Designing an antibody Fv against an Eikenella DUF3630 domain-containing protein

The starting design is an antibody Fv that cannot be placed reliably on its target, a DUF3630 domain-containing protein from Eikenella. All structures and binding outcomes here come from computation, not experiment.

Target sequence: MRTPFKLNTSLWELPSAHADDISSQYIDTALRQHPCIHLSDYAMAPNADMWAITFQGNDFIVANDLADGLSIRFSDLAQTDWAEELLAIIEPSKAT

Starting design: VH: EVQLVESGGGLVQPGGSLRLSCATSGYTGIFYSIHWVRQAPGKGLEWVASIYDYFDSTNYNQRFKGRFTISLDKSKRTAYLQMNSLRAEDTAVYYCASTDPASFDYWGQGTLVTVSS VL: DIQMTQSPSSLSASVGDRVTITCRASQSLISKSFNRLHWYQQKPGKAPKVLISYVNNLQSGVPSRFSGSGSGTDFTLTISSLQPEDFATYYCQHQSSGYATFGQGTKVEIK

Residues are numbered sequentially along each chain, not by an antibody scheme.

1. What do heavy-chain D100L and light-chain S33G do? Result: The pair is predicted to improve binding and becomes the running best. The Fv now settles with heavy-chain L100 grazing target D41 and light-chain G33 close to target S23 and Q25. Removing a negative charge near D41 may relieve repulsion, though neither change is tested alone.

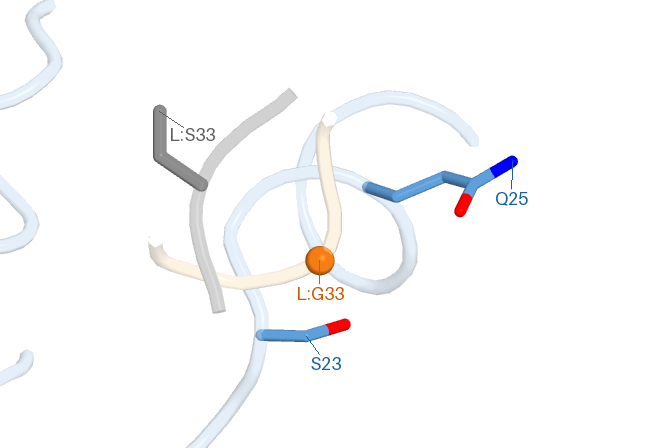
Light-chain S33G near target S23 and Q25, with the old binder overlaid on the new pose (old side chain gray, new orange, target residues blue). Dashes in these pictures mark polar contacts in a single prediction; only those that persist from model to model count as bonds in the text.

2. What follows from heavy-chain F31W with light-chain F34L and R36Y? Result: This variant is predicted to impair binding and is dropped. No reliable placement remains. Previously, heavy-chain F31 nestled among target D41 to A43, M50 to A52 and I61, light-chain F34 met target S24, Q25 and D28, and light-chain R36 formed a salt bridge with target D49. Crowding by tryptophan or loss of that bridge could be responsible.

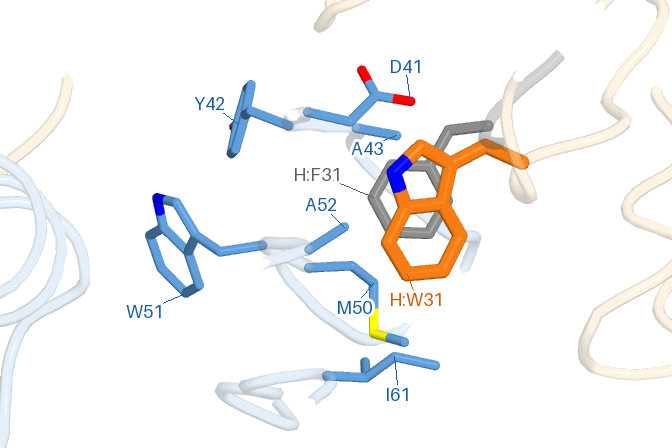
Heavy-chain F31W among target D41 to A43, M50 to A52 and I61.

3. How do heavy-chain P101L and light-chain K32R fare? Result: They are predicted to improve binding, and both stay. The lysine paired with target D21; the arginine instead pairs with D49 and hydrogen-bonds to the backbone of A45, P46 and A48, a role suited to its several donor groups. The leucine trades proline's contact with target Y42 for L39 and D41.

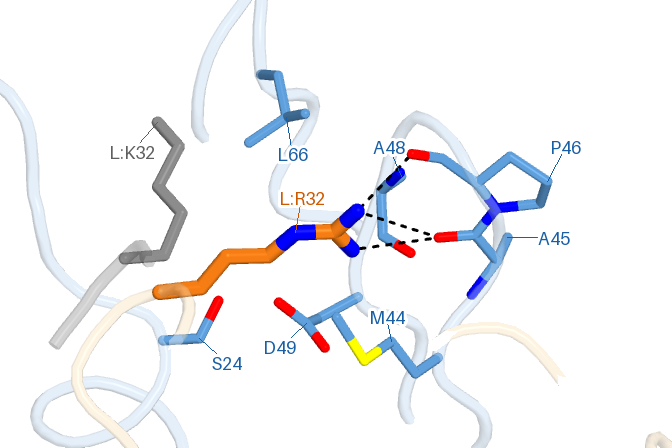
Light-chain K32R with target A45, P46, A48 and D49.

4. What about light-chain F34L, Y54F and S96G? Result: Together they are predicted to improve binding, giving a new running best. Light-chain L34 keeps target S24 and Q25 but leaves D28, light-chain F54 rests more fully against target Y42, and light-chain G96 eases away from target M44. Their contributions cannot be separated here.

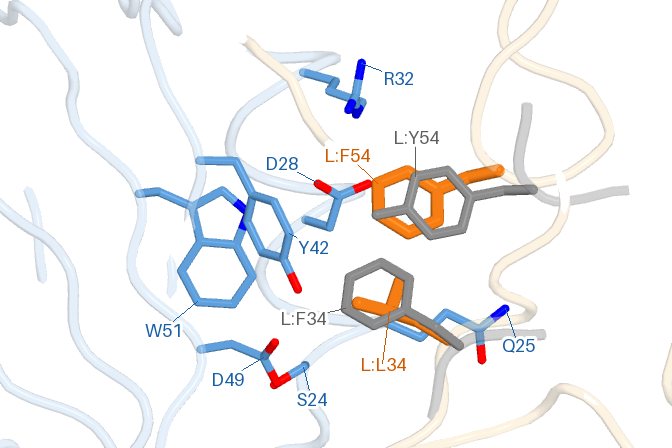
Light-chain F34L and Y54F near target S24, Q25, D28 and Y42.

5. What happens with heavy-chain F31M and light-chain N57Y? Result: The changes are predicted to impair binding severely and are discarded. The Fv again has no dependable position. The asparagine only brushed target R32, whereas the phenylalanine sat among target Y42, M50, W51 and their neighbors, so losing the ring is the likelier cause.

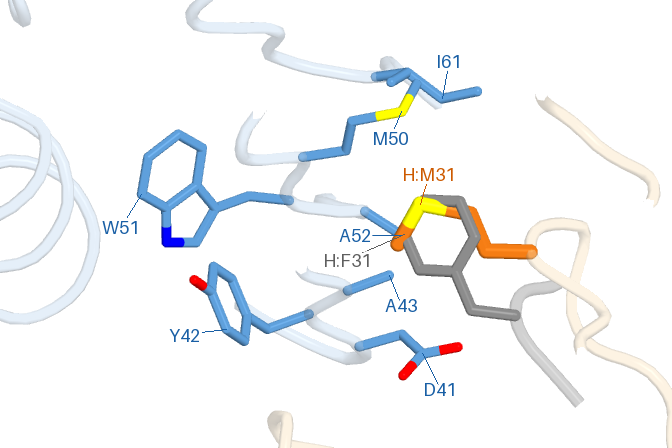
Heavy-chain F31M with target Y42, A43, M50 and W51.

6. How does the design respond to heavy-chain L101Y and light-chain R32S? Result: The combination is predicted to impair binding, so the running best stands. Serine preserves the backbone pairing with target S24 but loses the D49 salt bridge and the bonds to A45, P46 and A48, a plausible cost. Tyrosine keeps target L39 and exchanges D41 for target R32.

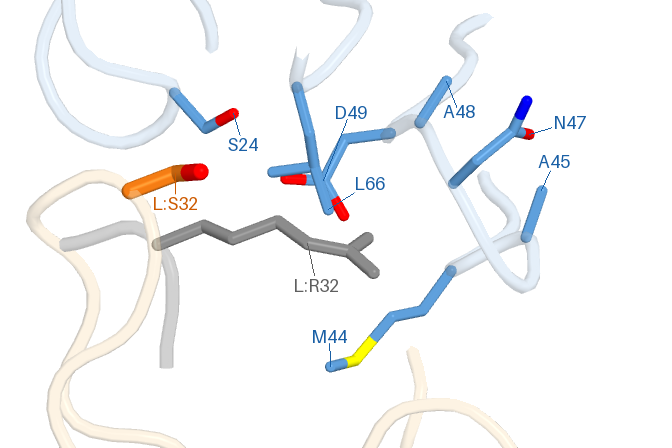
Light-chain R32S beside target S24, A45, A48 and D49.

7. What comes of heavy-chain S33N and light-chain F54Y? Result: This pair is predicted to improve binding and is carried forward. Heavy-chain position 33 makes no lasting contact either way, and the restored tyrosine only skims target D28, R32 and Y42. The benefit may be indirect: hydrogen bonds appear between the heavy-chain L101 backbone and target R32, and between light-chain S97 and the target M44 backbone.

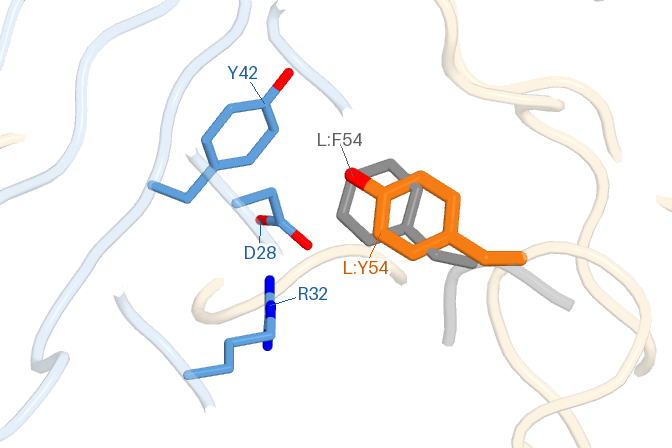
Light-chain F54Y near target D28, R32 and Y42.

8. What is the effect of heavy-chain T99I and light-chain S97A? Result: The variant is predicted to improve binding and becomes the running best. Alanine gives up serine's hydrogen bond to the target M44 backbone but lies against M44, A45 and P46, a nonpolar stretch that probably suits a methyl group. Heavy-chain position 99 shifts its faint contact from target D41 to Y42.

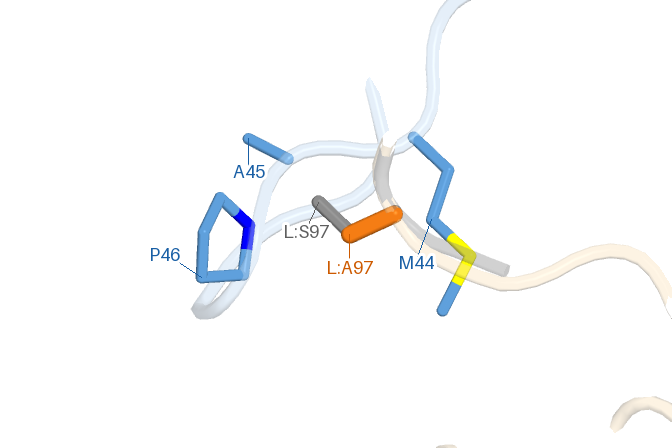
Light-chain S97A against target M44, A45 and P46.

9. Where do light-chain L34Y and G98L lead? Result: They are predicted to impair binding greatly, and neither is kept. Tyrosine adds hydrogen bonds to target S24 and D28, and the new leucine reaches target P46. However, light-chain A97 loses target A45 and P46, and light-chain R32 no longer rests against target A48. The larger side chains may displace their neighbors.

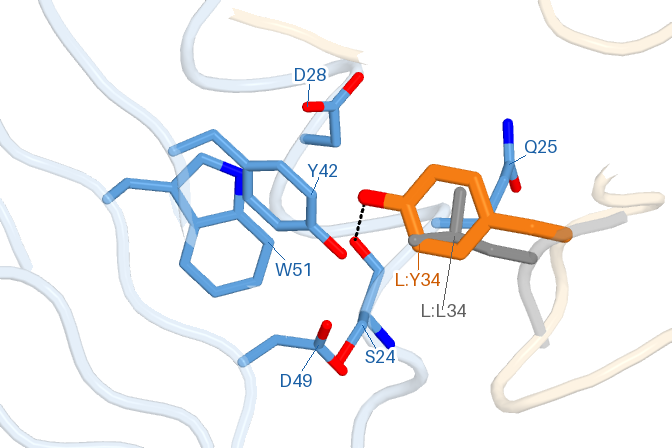
Light-chain L34Y with target S24, Q25 and D28.

10. How about heavy-chain F55W and L100S? Result: These changes are predicted to impair binding and are set aside. Tryptophan covers target A43, A45 and M50 just as phenylalanine did. Serine retains the backbone bond with target Y42 but loses leucine's contact with D41, which may explain part of the decline.

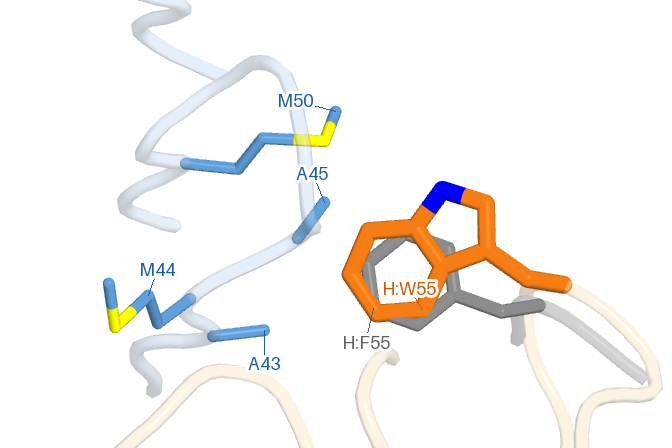
Heavy-chain F55W beside target A43, A45 and M50.

11. What do heavy-chain L101F and light-chain A97S bring? Result: The pair is predicted to impair binding sharply, leaving the running best in place. Phenylalanine keeps leucine's partners, target R32 and L39. Serine regains its bond to target M44 but loses A45 and P46. These modest differences do not explain the size of the drop.

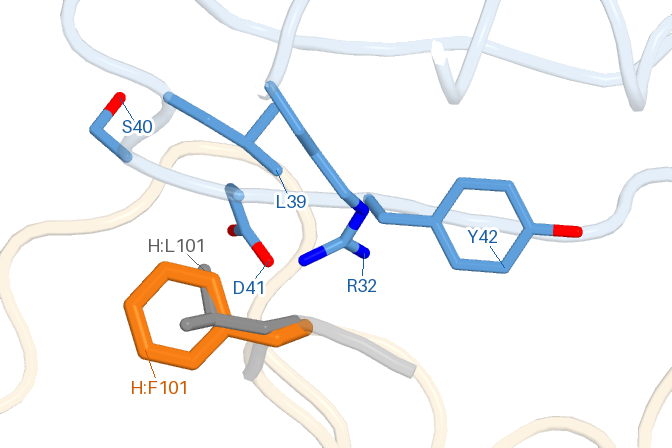
Heavy-chain L101F with target R32 and L39 to Y42.

12. What if the heavy chain takes Y32K and Y54Q? Result: This is predicted to impair binding, so both tyrosines stay. Heavy-chain Y54 leaned on target M50 and I61, and heavy-chain Y32 grazed target D41; neither replacement holds a contact. Uncovering the hydrophobic M50 and I61 is a likely cost, and light-chain A97 also slips off target A45 and P46.

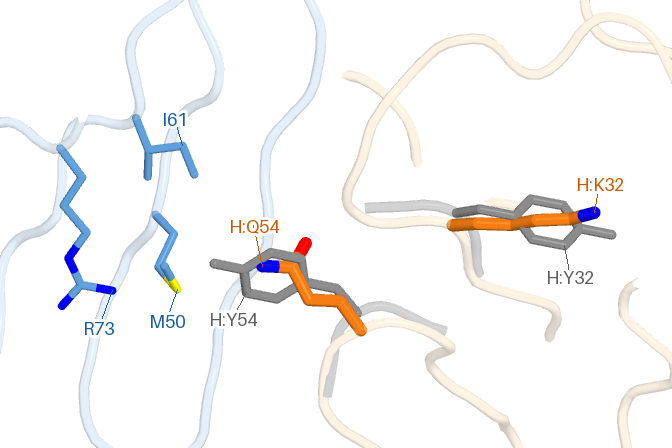
Heavy-chain Y54Q and Y32K with target M50, I61 and R73.

13. How do heavy-chain Y54W and F55M work with light-chain G33Y? Result: The trio is predicted to impair binding strongly and is rejected. Tryptophan swaps target I61 for A43, methionine leaves target A43 and M50 while gaining P46, and the new tyrosine hardly reaches target S24. Light-chain R32 also loses its bond to target A45, suggesting a wider disturbance.

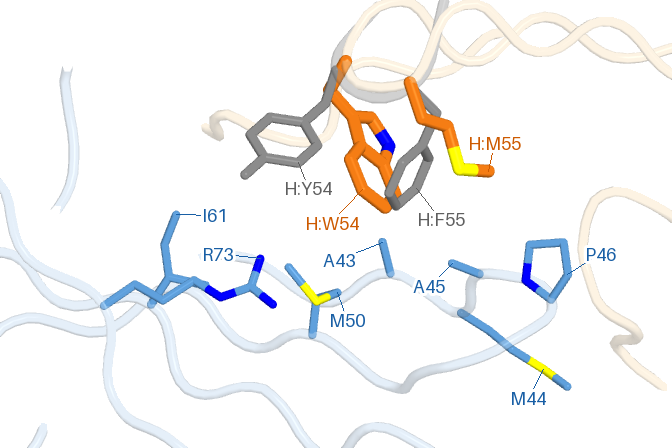
Heavy-chain F55M and Y54W with target A43, P46, M50 and I61.

14. What happens with heavy-chain G29T and L101A? Result: They are predicted to impair binding by a wide margin and are not retained. Threonine, like glycine, only brushes target D41. Alanine loses target L39 and the backbone bond to target R32, while heavy-chain Y27 and L100 both release target D41. The shorter side chain may let the Fv shift.

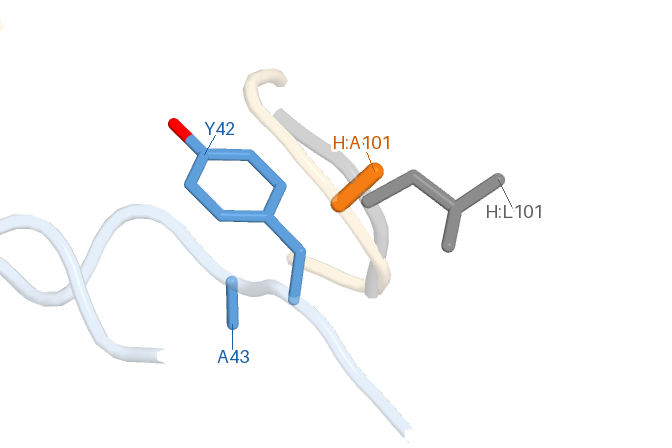
Heavy-chain L101A near target Y42 and A43, with the old binder overlaid on the new pose.

15. What do heavy-chain L100N and light-chain A97S do together? Result: The variant is predicted to impair binding, and the running best holds. Asparagine adds hydrogen bonds to target S40 and D41, and serine to target M44 and A45, but close packing against D41, A45 and P46 is lost. The new bonds may not repay the cost of stripping water from polar groups.

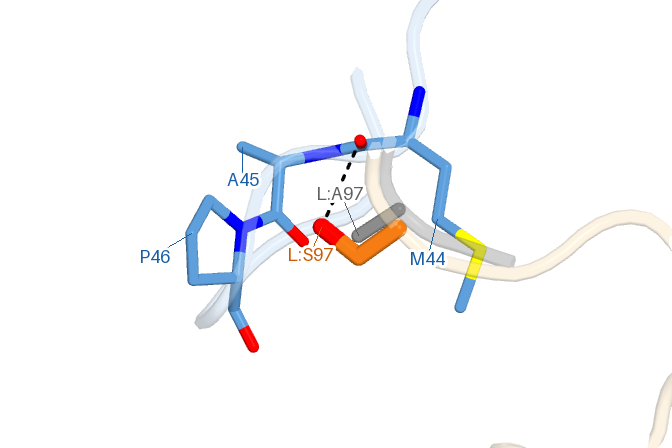
Light-chain A97S against target M44, A45 and P46.

16. How do light-chain S31D and G96S fare? Result: Predicted binding is essentially unchanged, and neither is adopted. Both positions only skim target M44 before and after, which may explain their tolerance, although light-chain R32 stops resting against target A48.

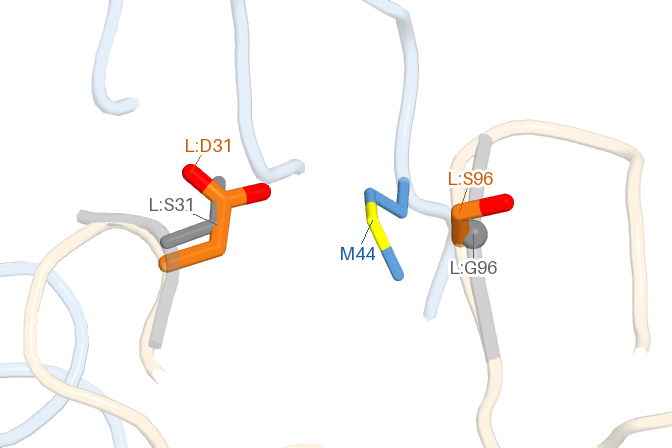
Light-chain S31D and G96S near target M44.

The best design overall is variant 8, which has a confidently modelled interface and is predicted to bind far better than the start. It carries heavy-chain S33N, T99I, D100L and P101L, and light-chain K32R, S33G, F34L, S96G and S97A.

Final design: VH: EVQLVESGGGLVQPGGSLRLSCATSGYTGIFYNIHWVRQAPGKGLEWVASIYDYFDSTNYNQRFKGRFTISLDKSKRTAYLQMNSLRAEDTAVYYCASILLASFDYWGQGTLVTVSS VL: DIQMTQSPSSLSASVGDRVTITCRASQSLISRGLNRLHWYQQKPGKAPKVLISYVNNLQSGVPSRFSGSGSGTDFTLTISSLQPEDFATYYCQHQGAGYATFGQGTKVEIK

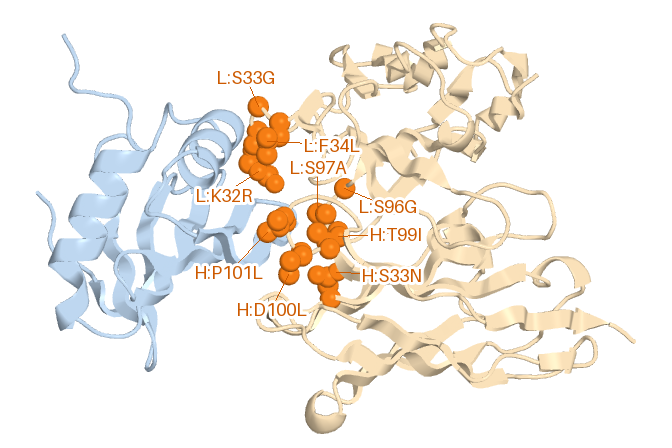
The final complex, with the target pale blue, the binder pale orange and side chains that differ from the start as orange spheres.

What does this target want from a binder? Because the changes come in groups, each preference is an inference. The predictions favor aromatic cover for the target strands around A43, M50 and I61, supplied by heavy-chain F31, Y54 and F55, with heavy-chain Y27 and the backbone of heavy-chain I30 and F31 bonding to target D41. They also favor leucines at heavy-chain 100 and 101, against target D41 and L39.

On the light chain, they favor arginines at 32 and 36 to pair with target D49, leucine at 34 against target S24 and Q25, and alanine at 97 beside target M44 to P46. They disfavor replacing those heavy-chain aromatics or light-chain arginines, resizing heavy-chain L101, adding bulk at light-chain 33, 34 or 98, and trading snug packing for extra hydrogen bonds at heavy-chain 100 or light-chain 97.